The target was the sulfur relay protein TusB/DsrH from Acinetobacter: MENQIYLIQSDYLKTQIHLSSLSQIADKTDPIILMGEAALHYNSSSLHIFENVYVLQADKLLVNMEMLPSNLKFIDYQQFAKIILQSKHCIRLN

The starting binder was a nanobody of 114 residues: QVQLVESGGGLVQVGGSLRLSCVVSGSNFSEDSVGWYRQAPGKRREMVADISSSGLINYAGSVKGRFTISRDNAKKTSYLQMNNVKPEDTGVYYCRLGLIPSYWGQGTQVTVSS

Computed backbone of the complex, before any changes:
């Protein structure tokens, strides 16, 4: 089965709206990748249902490591590229 | 075909140590992330630790400082060293290879007793 990958590249306020929508449409196994300002939502309750939440290592400073949710992990650009290149279904929300 | 076999689980006393192993066959192990997840009864499977092909390591906050993940690419093996174990560490521990796609092992039971 192929996963739907969600890239969230929106500003802080739009990201709140996107995460609310994702809780209704995405499968809990679908990867959610928070990029840029979207990473500021790393501890959002809308994300808790998802098994695979990723933040780029380059955005690590936007995340409070002491409050890191158990379903969130950091990925490097090599892992990010593999995810994108091996995916047939990627939706960007910006 | 990709196969992952976990071993090293068992009964361990609170404060003790245990080392889990995951042997991978049928893949180019060195090019993928490998990680450890755990699941207690009635709970969802959660990430414990993972290590990327480039050496980026993630730990769950609940195990940081107590558990150590490592990999040996020549042996296609990942290790999870579990130190100072607590009752909440009880569960089935699964090895995961890759992110997308990912492959899972059958799991090995870890039980922490007082």
């Amino acid at each position: 089965m192929e996963n739907q990958i969600y890239l969230i590249q929106s500003d802080y306020l739009k990201t709140q709206i996107h995460l609310s929508s994702l809780s209704q449409i995405a499968d809990k196994t679908d990867p959610i990748i928070l990029m840029g300002e979207a990473a500021l939502h790393y501890n959002s309750s809308s994300l808790h249902i998802f098994e695979n939440v990723y933040v780029l290592q380059a955005d690590k400073l936007l995340v409070n490591m002491e409050m890191l949710p158990s379903n969130l992990k950091f990925i490097d650009y090599q892992q990010f590229a593999k995810i994108i290149l091996q995916s047939k279904h990627c939706i960007r929300l910006n | 075909q990709v196969q992952l076999v976990e071993s090293g689980g068992g009964l361990v006393q609170v404060g003790g140590s245990l080392r889990l192993s995951c042997v991978v066959s049928g893949s180019n192990f060195s090019e993928d992330s490998v990680g450890w997840y755990r699941q207690a009864p009635g709970k969802r499977r959660e990430m414990v630790a993972d290590i990327s092909s480039s050496g980026l390591i993630n730990y769950a906050g609940s195990v940081k400082g107590r558990f150590t993940i490592s990999r040996d690419n020549a042996k296609k093996t990942s290790y999870l060293q579990m130190n100072n174990v607590k009752p909440e560490d009880t569960g089935v521990y699964y090895c995961r290879l890759g992110l997308i796609p990912s492959y899972w092992g059958q799991g090995t039971q870890v039980t922490v007793s007082s």

The site centred on a target strand carrying Lys73, Phe74 and Ile75, then ran through Asp76 into a helix bearing Gln78, Gln79, Lys82, Ile83 and Gln86. The nanobody's CDR2 loop lay along the strand, CDR1 met Lys82, and CDR3 covered a nonpolar patch around Ile83, with framework residues adding hydrogen bonds. Numbering here is sequential along each chain and follows no antibody scheme.

All the structures and binding effects came from computation, and none was measured. Each mutant was made from the best design so far, called the parent, and compared with it.

The first mutant, Ser53Asp + Ile100Val, was predicted to strengthen binding. In CDR2, Ser53 had only grazed the target's Gln78, whereas the aspartate formed a salt bridge with target Lys82. In CDR3, Ile100 had rested against the target's Ile5, Pro31 and Ile83, and the smaller valine kept only Ile83. The binder's Asp32 also lost its salt bridge to Lys82, and its Ser52 lost a hydrogen bond to target Asp76. The new charge pair was a plausible source of the gain, but the swaps came together and neither could take the credit alone. Both were carried forward.

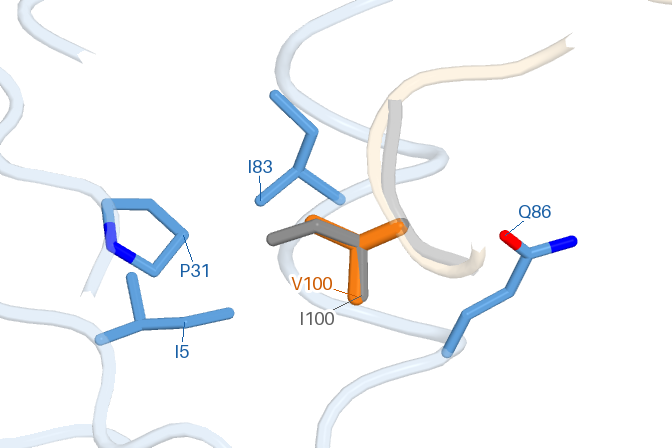
Ile100Val is shown with the old side chain in gray, the new one in orange, and the target's Ile5, Pro31, Ile83 and Gln86 in blue. These views use one predicted model apiece and draw its polar contacts as dashes; the discussion ignores those that don't recur across predictions.

Glu31Asp + Asp50Glu ranked worse than the new parent. One acid became shorter and the other longer, yet both kept their contacts. Binder position 31 still made a backbone hydrogen bond to the target's Lys82, and position 50 still lay against target Lys73 in a salt bridge. The framework's Arg44 even gained contact with target His48, so the contacts did not explain the decline.

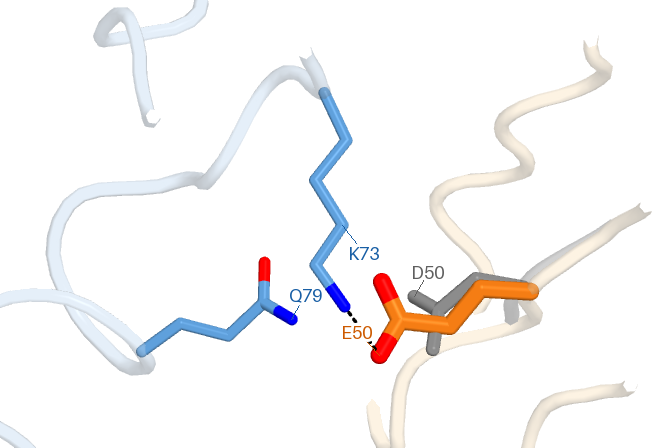
Asp50Glu is shown beside the target's Lys73 and Gln79.

With Asp32Glu + Ser33Thr, predicted binding stayed about the same. Both positions belong to CDR1. Either acid at 32 only brushed the target's Lys82, while Thr33 made a hydrogen bond to target Gln79, which the serine had scarcely reached. A new hydrogen bond can be worth little when it replaces bonds to water, which may have been the case here. The parent was kept.

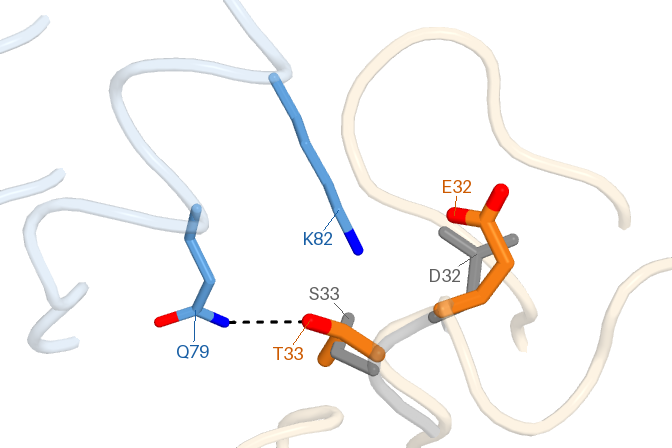
Ser33Thr and Asp32Glu appear with the target's Gln79 and Lys82.

The triple mutant Glu31Asp + Asp32Glu + Asp50Glu was expected to reduce affinity. The CDR1 acids met the target's Lys82 much as before. Glu50 retained the salt bridge to target Lys73 but no longer nestled against that side chain, and the framework's Met47 made contact there. Every charge was conserved, which suggested that side-chain length mattered somewhere among these positions.

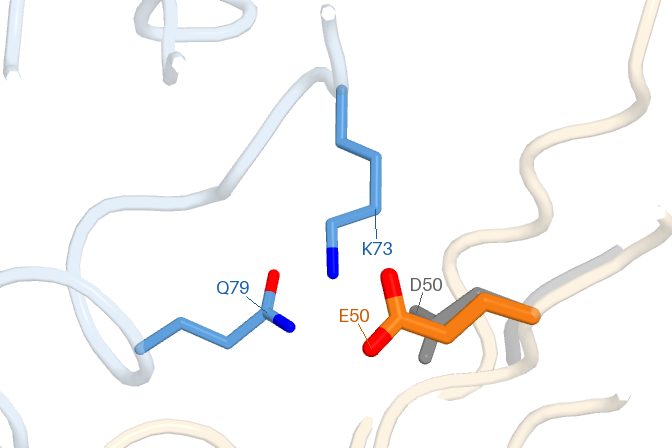
Asp50Glu from the triple mutant is drawn with target residues Lys73 and Gln79.

Asp50Glu on its own was predicted to weaken binding. Like the aspartate, the glutamate sat against the target's Lys73 and paired with its charge, so no lost contact accounted for the result. Perhaps the extra methylene was awkward to accommodate in this parent's CDR2. Whatever the cause, this swap was enough to lower the ranking, making it the likely burden in the earlier combinations that contained it.

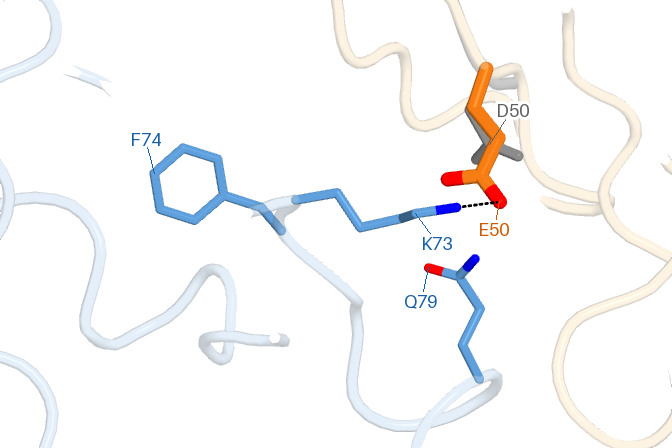
The single swap Asp50Glu is shown near the target's Lys73, Phe74 and Gln79.

Asn58Asp ranked far worse. In CDR2, Asn58 had fitted against the target's Lys73 and Phe74 and formed a hydrogen bond with the Phe74 backbone. The aspartate kept only a glancing contact with Phe74. The disturbance also spread: among other shifts, binder Tyr37 lost its hydrogen bond to Lys73, and binder Leu56 came away from target Ile75. Asparagine and aspartate have nearly the same shape, but only the amide can normally donate a hydrogen bond. The target strand probably needed that donor, or tolerated a charge poorly so close to its backbone.

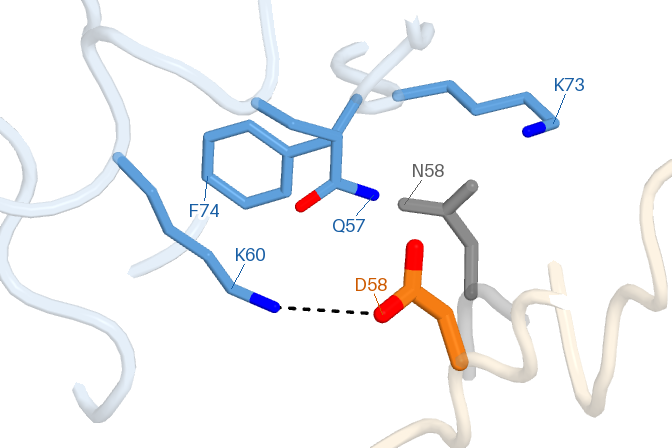
Asn58Asp is pictured among the target's Gln57, Lys60, Lys73 and Phe74.

Glu31Asp + Leu56Pro was predicted to diminish binding sharply. In the parent, Glu31 made its backbone hydrogen bond to the target's Lys82, and Leu56 in CDR2 lay across target Gln57, Ile75 and Asp76. The mutant could not be placed reliably on the target, leaving no new contacts to inspect. Proline seemed the likelier cause, since it lacks leucine's reach and restricts the backbone, although the pairing left that unproven.

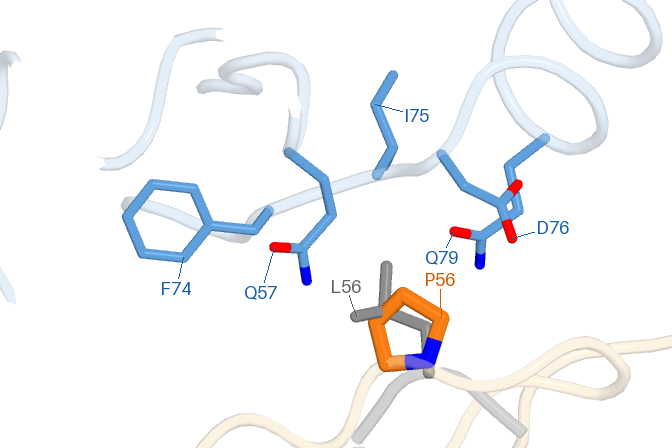
Leu56Pro is shown with target residues Gln57, Phe74, Ile75, Asp76 and Gln79.

For Leu99Phe, the expected result was a large reduction in affinity. This CDR3 leucine had sat among the target's Tyr54, Gln79 and Ile83. Phenylalanine kept Gln79 and Ile83 and reached target Lys73 and Ile75, but gave up Tyr54. A wider spread of contacts was therefore no guarantee of a better fit. The rigid ring may have been too bulky for a space that suited a branched aliphatic side chain.

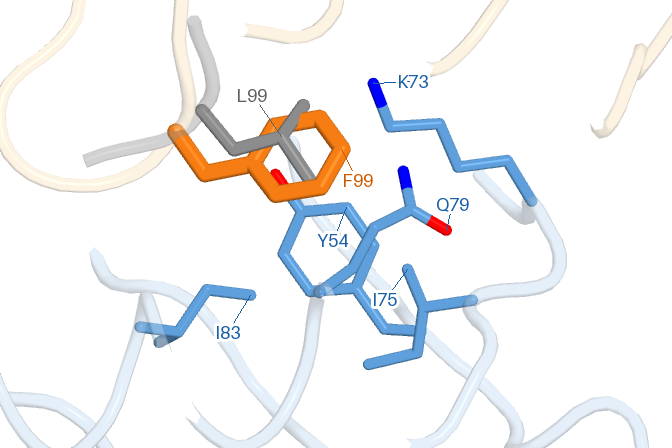
Leu99Phe is drawn with the target's Tyr54, Lys73, Ile75, Gln79 and Ile83.

Asp32Glu alone left the ranking essentially unchanged. The aspartate had only skimmed the target's Lys82, and the glutamate found no lasting partner. With so little contact to gain or lose, the length of this acid appeared unimportant, and the swap was not adopted.

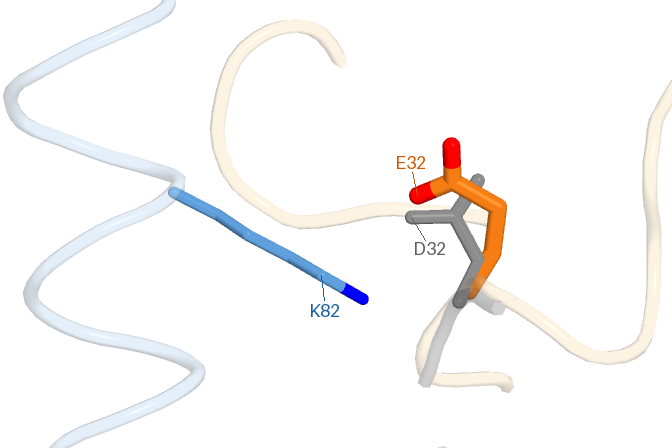
Asp32Glu appears alongside the target's Lys82.

Asp53Ser + Leu56Ser was predicted to weaken binding greatly. The swaps removed both the charge that paired with the target's Lys82 and the nonpolar side chain that covered target Gln57, Ile75 and Asp76. No trustworthy model of the complex emerged. The two losses could not be separated, but Leu56 had now been replaced in two different ways with the same severe result, suggesting that it helped anchor CDR2.

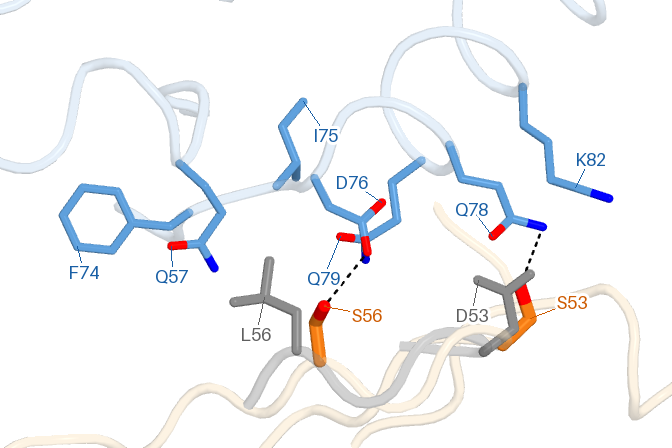
Leu56Ser and Asp53Ser are shown with target residues including Gln57, Ile75, Asp76, Gln78 and Lys82.

Ser52Gly was expected to enhance affinity. The CDR2 serine had pressed against the target's Gln79, which glycine hardly reached, while over in CDR3, Val100 gained contact with target Pro31. Glycine takes up less room than any other residue and allows more backbone conformations, so it may have let the binder settle more comfortably. The serine's hydrogen bond to target Asp76 had already gone, perhaps making the side chain cheap to remove. Gly52 joined Asp53 and Val100 in the parent.

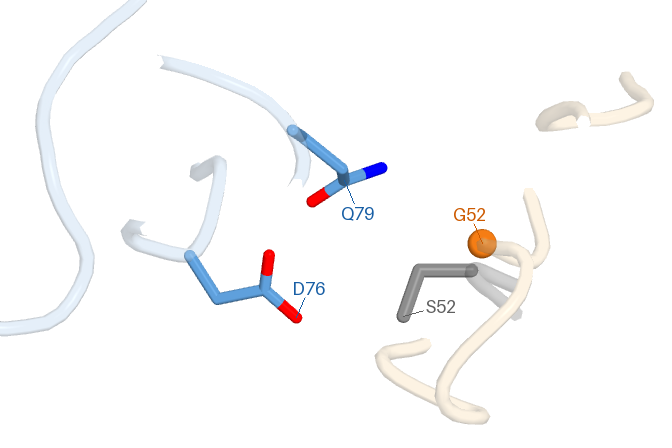
Ser52Gly is pictured next to the target's Asp76 and Gln79.

Asp50Ser + Gly52Gln + Asn58Lys ranked far below that parent. Its position on the target was too uncertain to interpret, but the old contacts suggested several problems. Ser50 removed the acid facing the target's Lys73, and Gln52 added bulk near target Gln79. Lys58 replaced the amide bonded to the backbone of target Phe74 and could have brought a like charge close to Lys73. Any or all of these might have contributed.

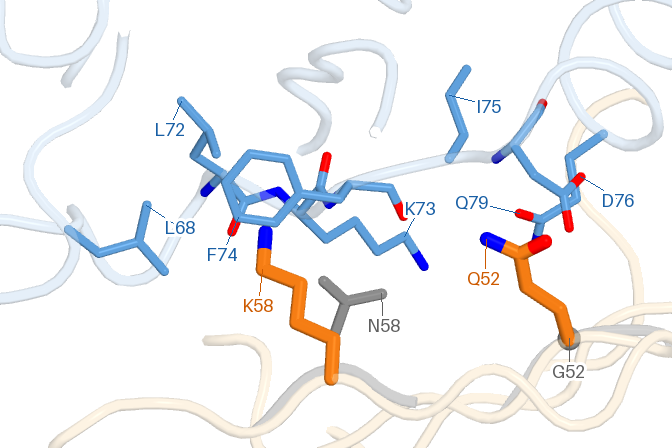
Asn58Lys and Gly52Gln are shown with the mutant laid onto the earlier design's pose, near target residues including Lys73, Phe74, Asp76 and Gln79.

Glu31Asp by itself made no appreciable difference to predicted affinity. The hydrogen bond to the target's Lys82 survived, as would be expected of a bond made through the binder's backbone. The swap was not kept, but its neutrality supported the idea that Asp50Glu and Leu56Pro had driven the declines when it accompanied them.

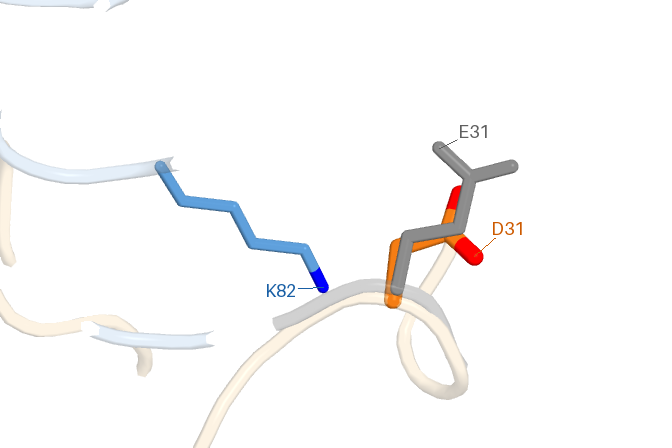
Glu31Asp is drawn beside target residue Lys82.

Asp32Glu, now in the parent carrying Gly52, again ranked about level. Here the aspartate had no stable contact with the target, and the longer glutamate just reached the target's Lys82 and Gln86. Such light touches apparently added little, and the parent stayed as it was.

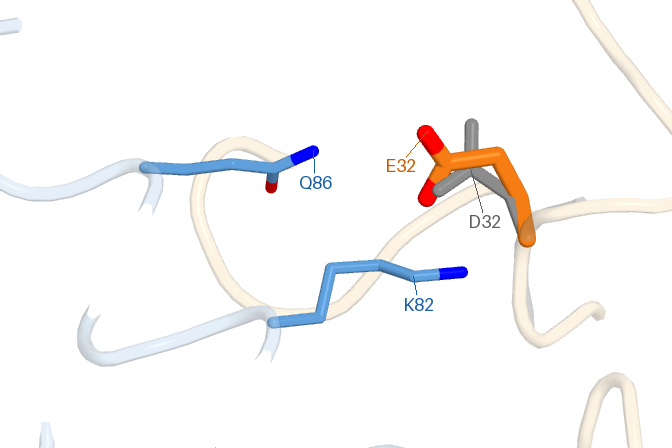
Asp32Glu is shown with the target's Lys82 and Gln86.

Asp32Glu + Ser33Thr + Asp50Glu was predicted to boost binding. Glu32 lightly touched the target's Lys82 and Gln86, and Thr33 kept a hydrogen bond to target Gln79 that serine already made in this parent. Glu50 gave up the salt bridge and close fit with target Lys73, and binder Val100 lost its contact with target Pro31. These contacts did not explain the gain.

All three swaps were carried forward, even though the CDR1 pair had earlier been neutral and Asp50Glu unfavorable. Gly52 or Thr33 may have changed how the longer acid was accommodated, but no mutant isolated that effect. A swap's result in one background was an unreliable guide to how it would fare in other company.

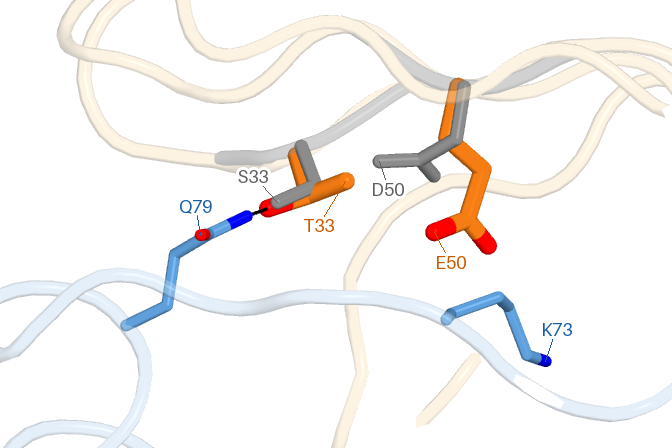
Asp50Glu and Ser33Thr appear with target residues Lys73 and Gln79.

Asn58Val was expected to reduce affinity steeply. The parent's asparagine lay against the target's Lys73 and Phe74 and bonded to the Phe74 backbone, while the valine mutant yielded no dependable bound structure. Valine is uncharged, so an unwelcome charge could not explain every loss at this position. The simplest reading of the aspartate, valine and lysine mutants together was that this spot called for a short amide with the geometry to meet the target's backbone.

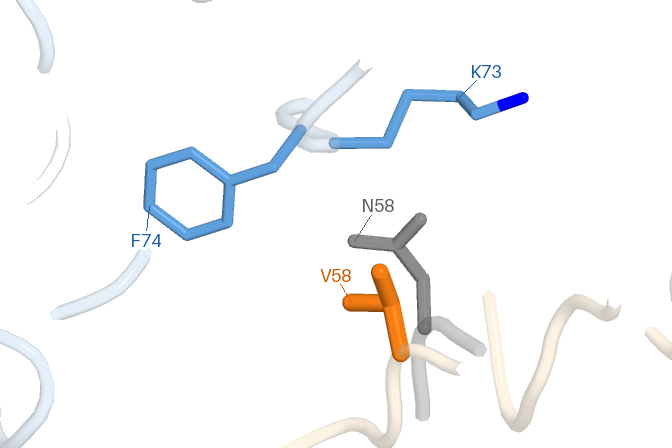
Asn58Val is pictured with the target's Lys73 and Phe74.

Thr33Tyr ranked much worse than the parent. Threonine had offered a hydrogen bond to the target's Gln79, and with tyrosine the binding arrangement could no longer be predicted with confidence. Tyrosine also has a hydroxyl, but holds it at the far end of a large ring. Since both serine and threonine had been tolerated here, size was the probable obstacle.

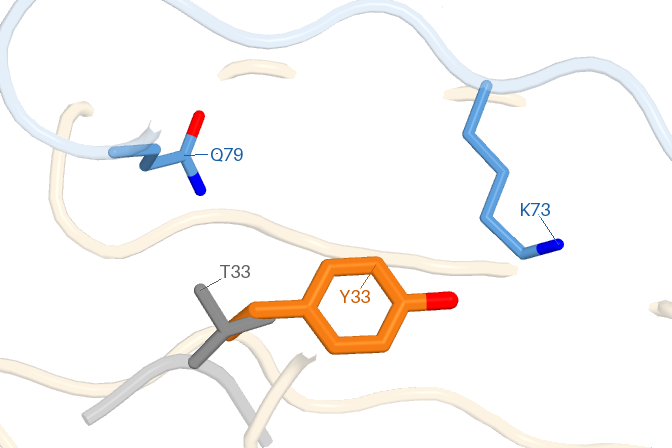
Thr33Tyr is shown near the target's Lys73 and Gln79.

Asp53Ser + Pro101Arg was predicted to diminish binding. Ser53 traded the salt bridge with the target's Lys82 for a hydrogen bond to target Gln78. In CDR3, Arg101 leaned on target Gln86 and made a backbone hydrogen bond to it, where proline had made only faint contact. The binder's Glu32 and Glu50 picked up salt bridges to Lys82 and Lys73, respectively. However, its Glu31 lost the backbone bond to Lys82, and its Arg44 lost hydrogen bonds to the backbone of target His48 and Phe50. The new contacts apparently failed to repay the losses, though neither swap could be blamed alone.

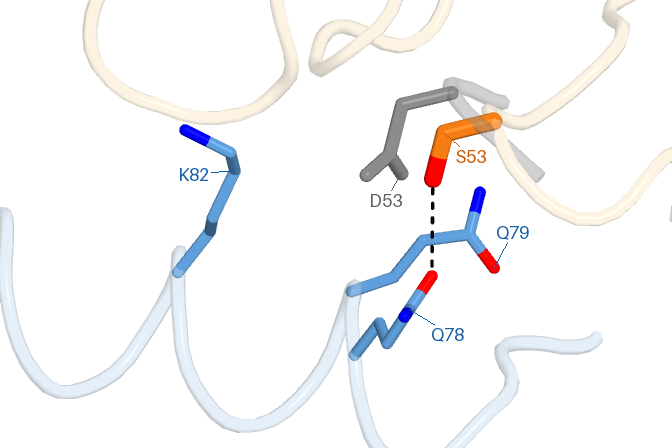
Asp53Ser is drawn with target residues Gln78, Gln79 and Lys82.

The best design overall carried Asp32Glu + Ser33Thr + Asp50Glu + Ser52Gly + Ser53Asp + Ile100Val. It ranked far better than the starting nanobody, and its interface was predicted with confidence.

Its sequence was: QVQLVESGGGLVQVGGSLRLSCVVSGSNFSEETVGWYRQAPGKRREMVAEIGDSGLINYAGSVKGRFTISRDNAKKTSYLQMNNVKPEDTGVYYCRLGLVPSYWGQGTQVTVSS

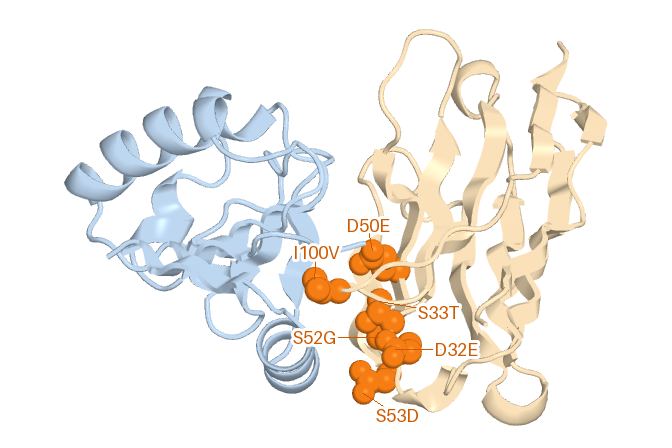
The whole final complex is shown with the target in pale blue, the binder in pale orange, and the side chains that differ from the start as orange spheres.

Against this target, the predictions favored a binder that held the strand with Asn58 and Leu56 and met the helix with Leu99. Position 58 called for an amide able to bond to the backbone of target Phe74, and position 99 for an aliphatic side chain fitting among target Tyr54, Gln79 and Ile83. Leucine at 56 appeared to supply important nonpolar contact with target Ile75, although it was only ever replaced alongside another swap. Val100 covered the target's Ile5 and Ile83 in the final model, while the binder's Tyr37, Arg44, Ser54 and Arg96 supplied hydrogen bonds and were never varied.

Around that core, the predictions favored glycine at binder position 52, an aspartate at 53 facing target Lys82, and a small hydroxyl side chain at 33 facing target Gln79. Either acid served at binder positions 31 and 32, whereas glutamate at 50 was favored only in company with Glu32, Thr33 and Gly52. The changes to avoid were aromatic rings at 33 or 99, proline or serine at 56, and replacing Asn58, even with a residue as similar as aspartate.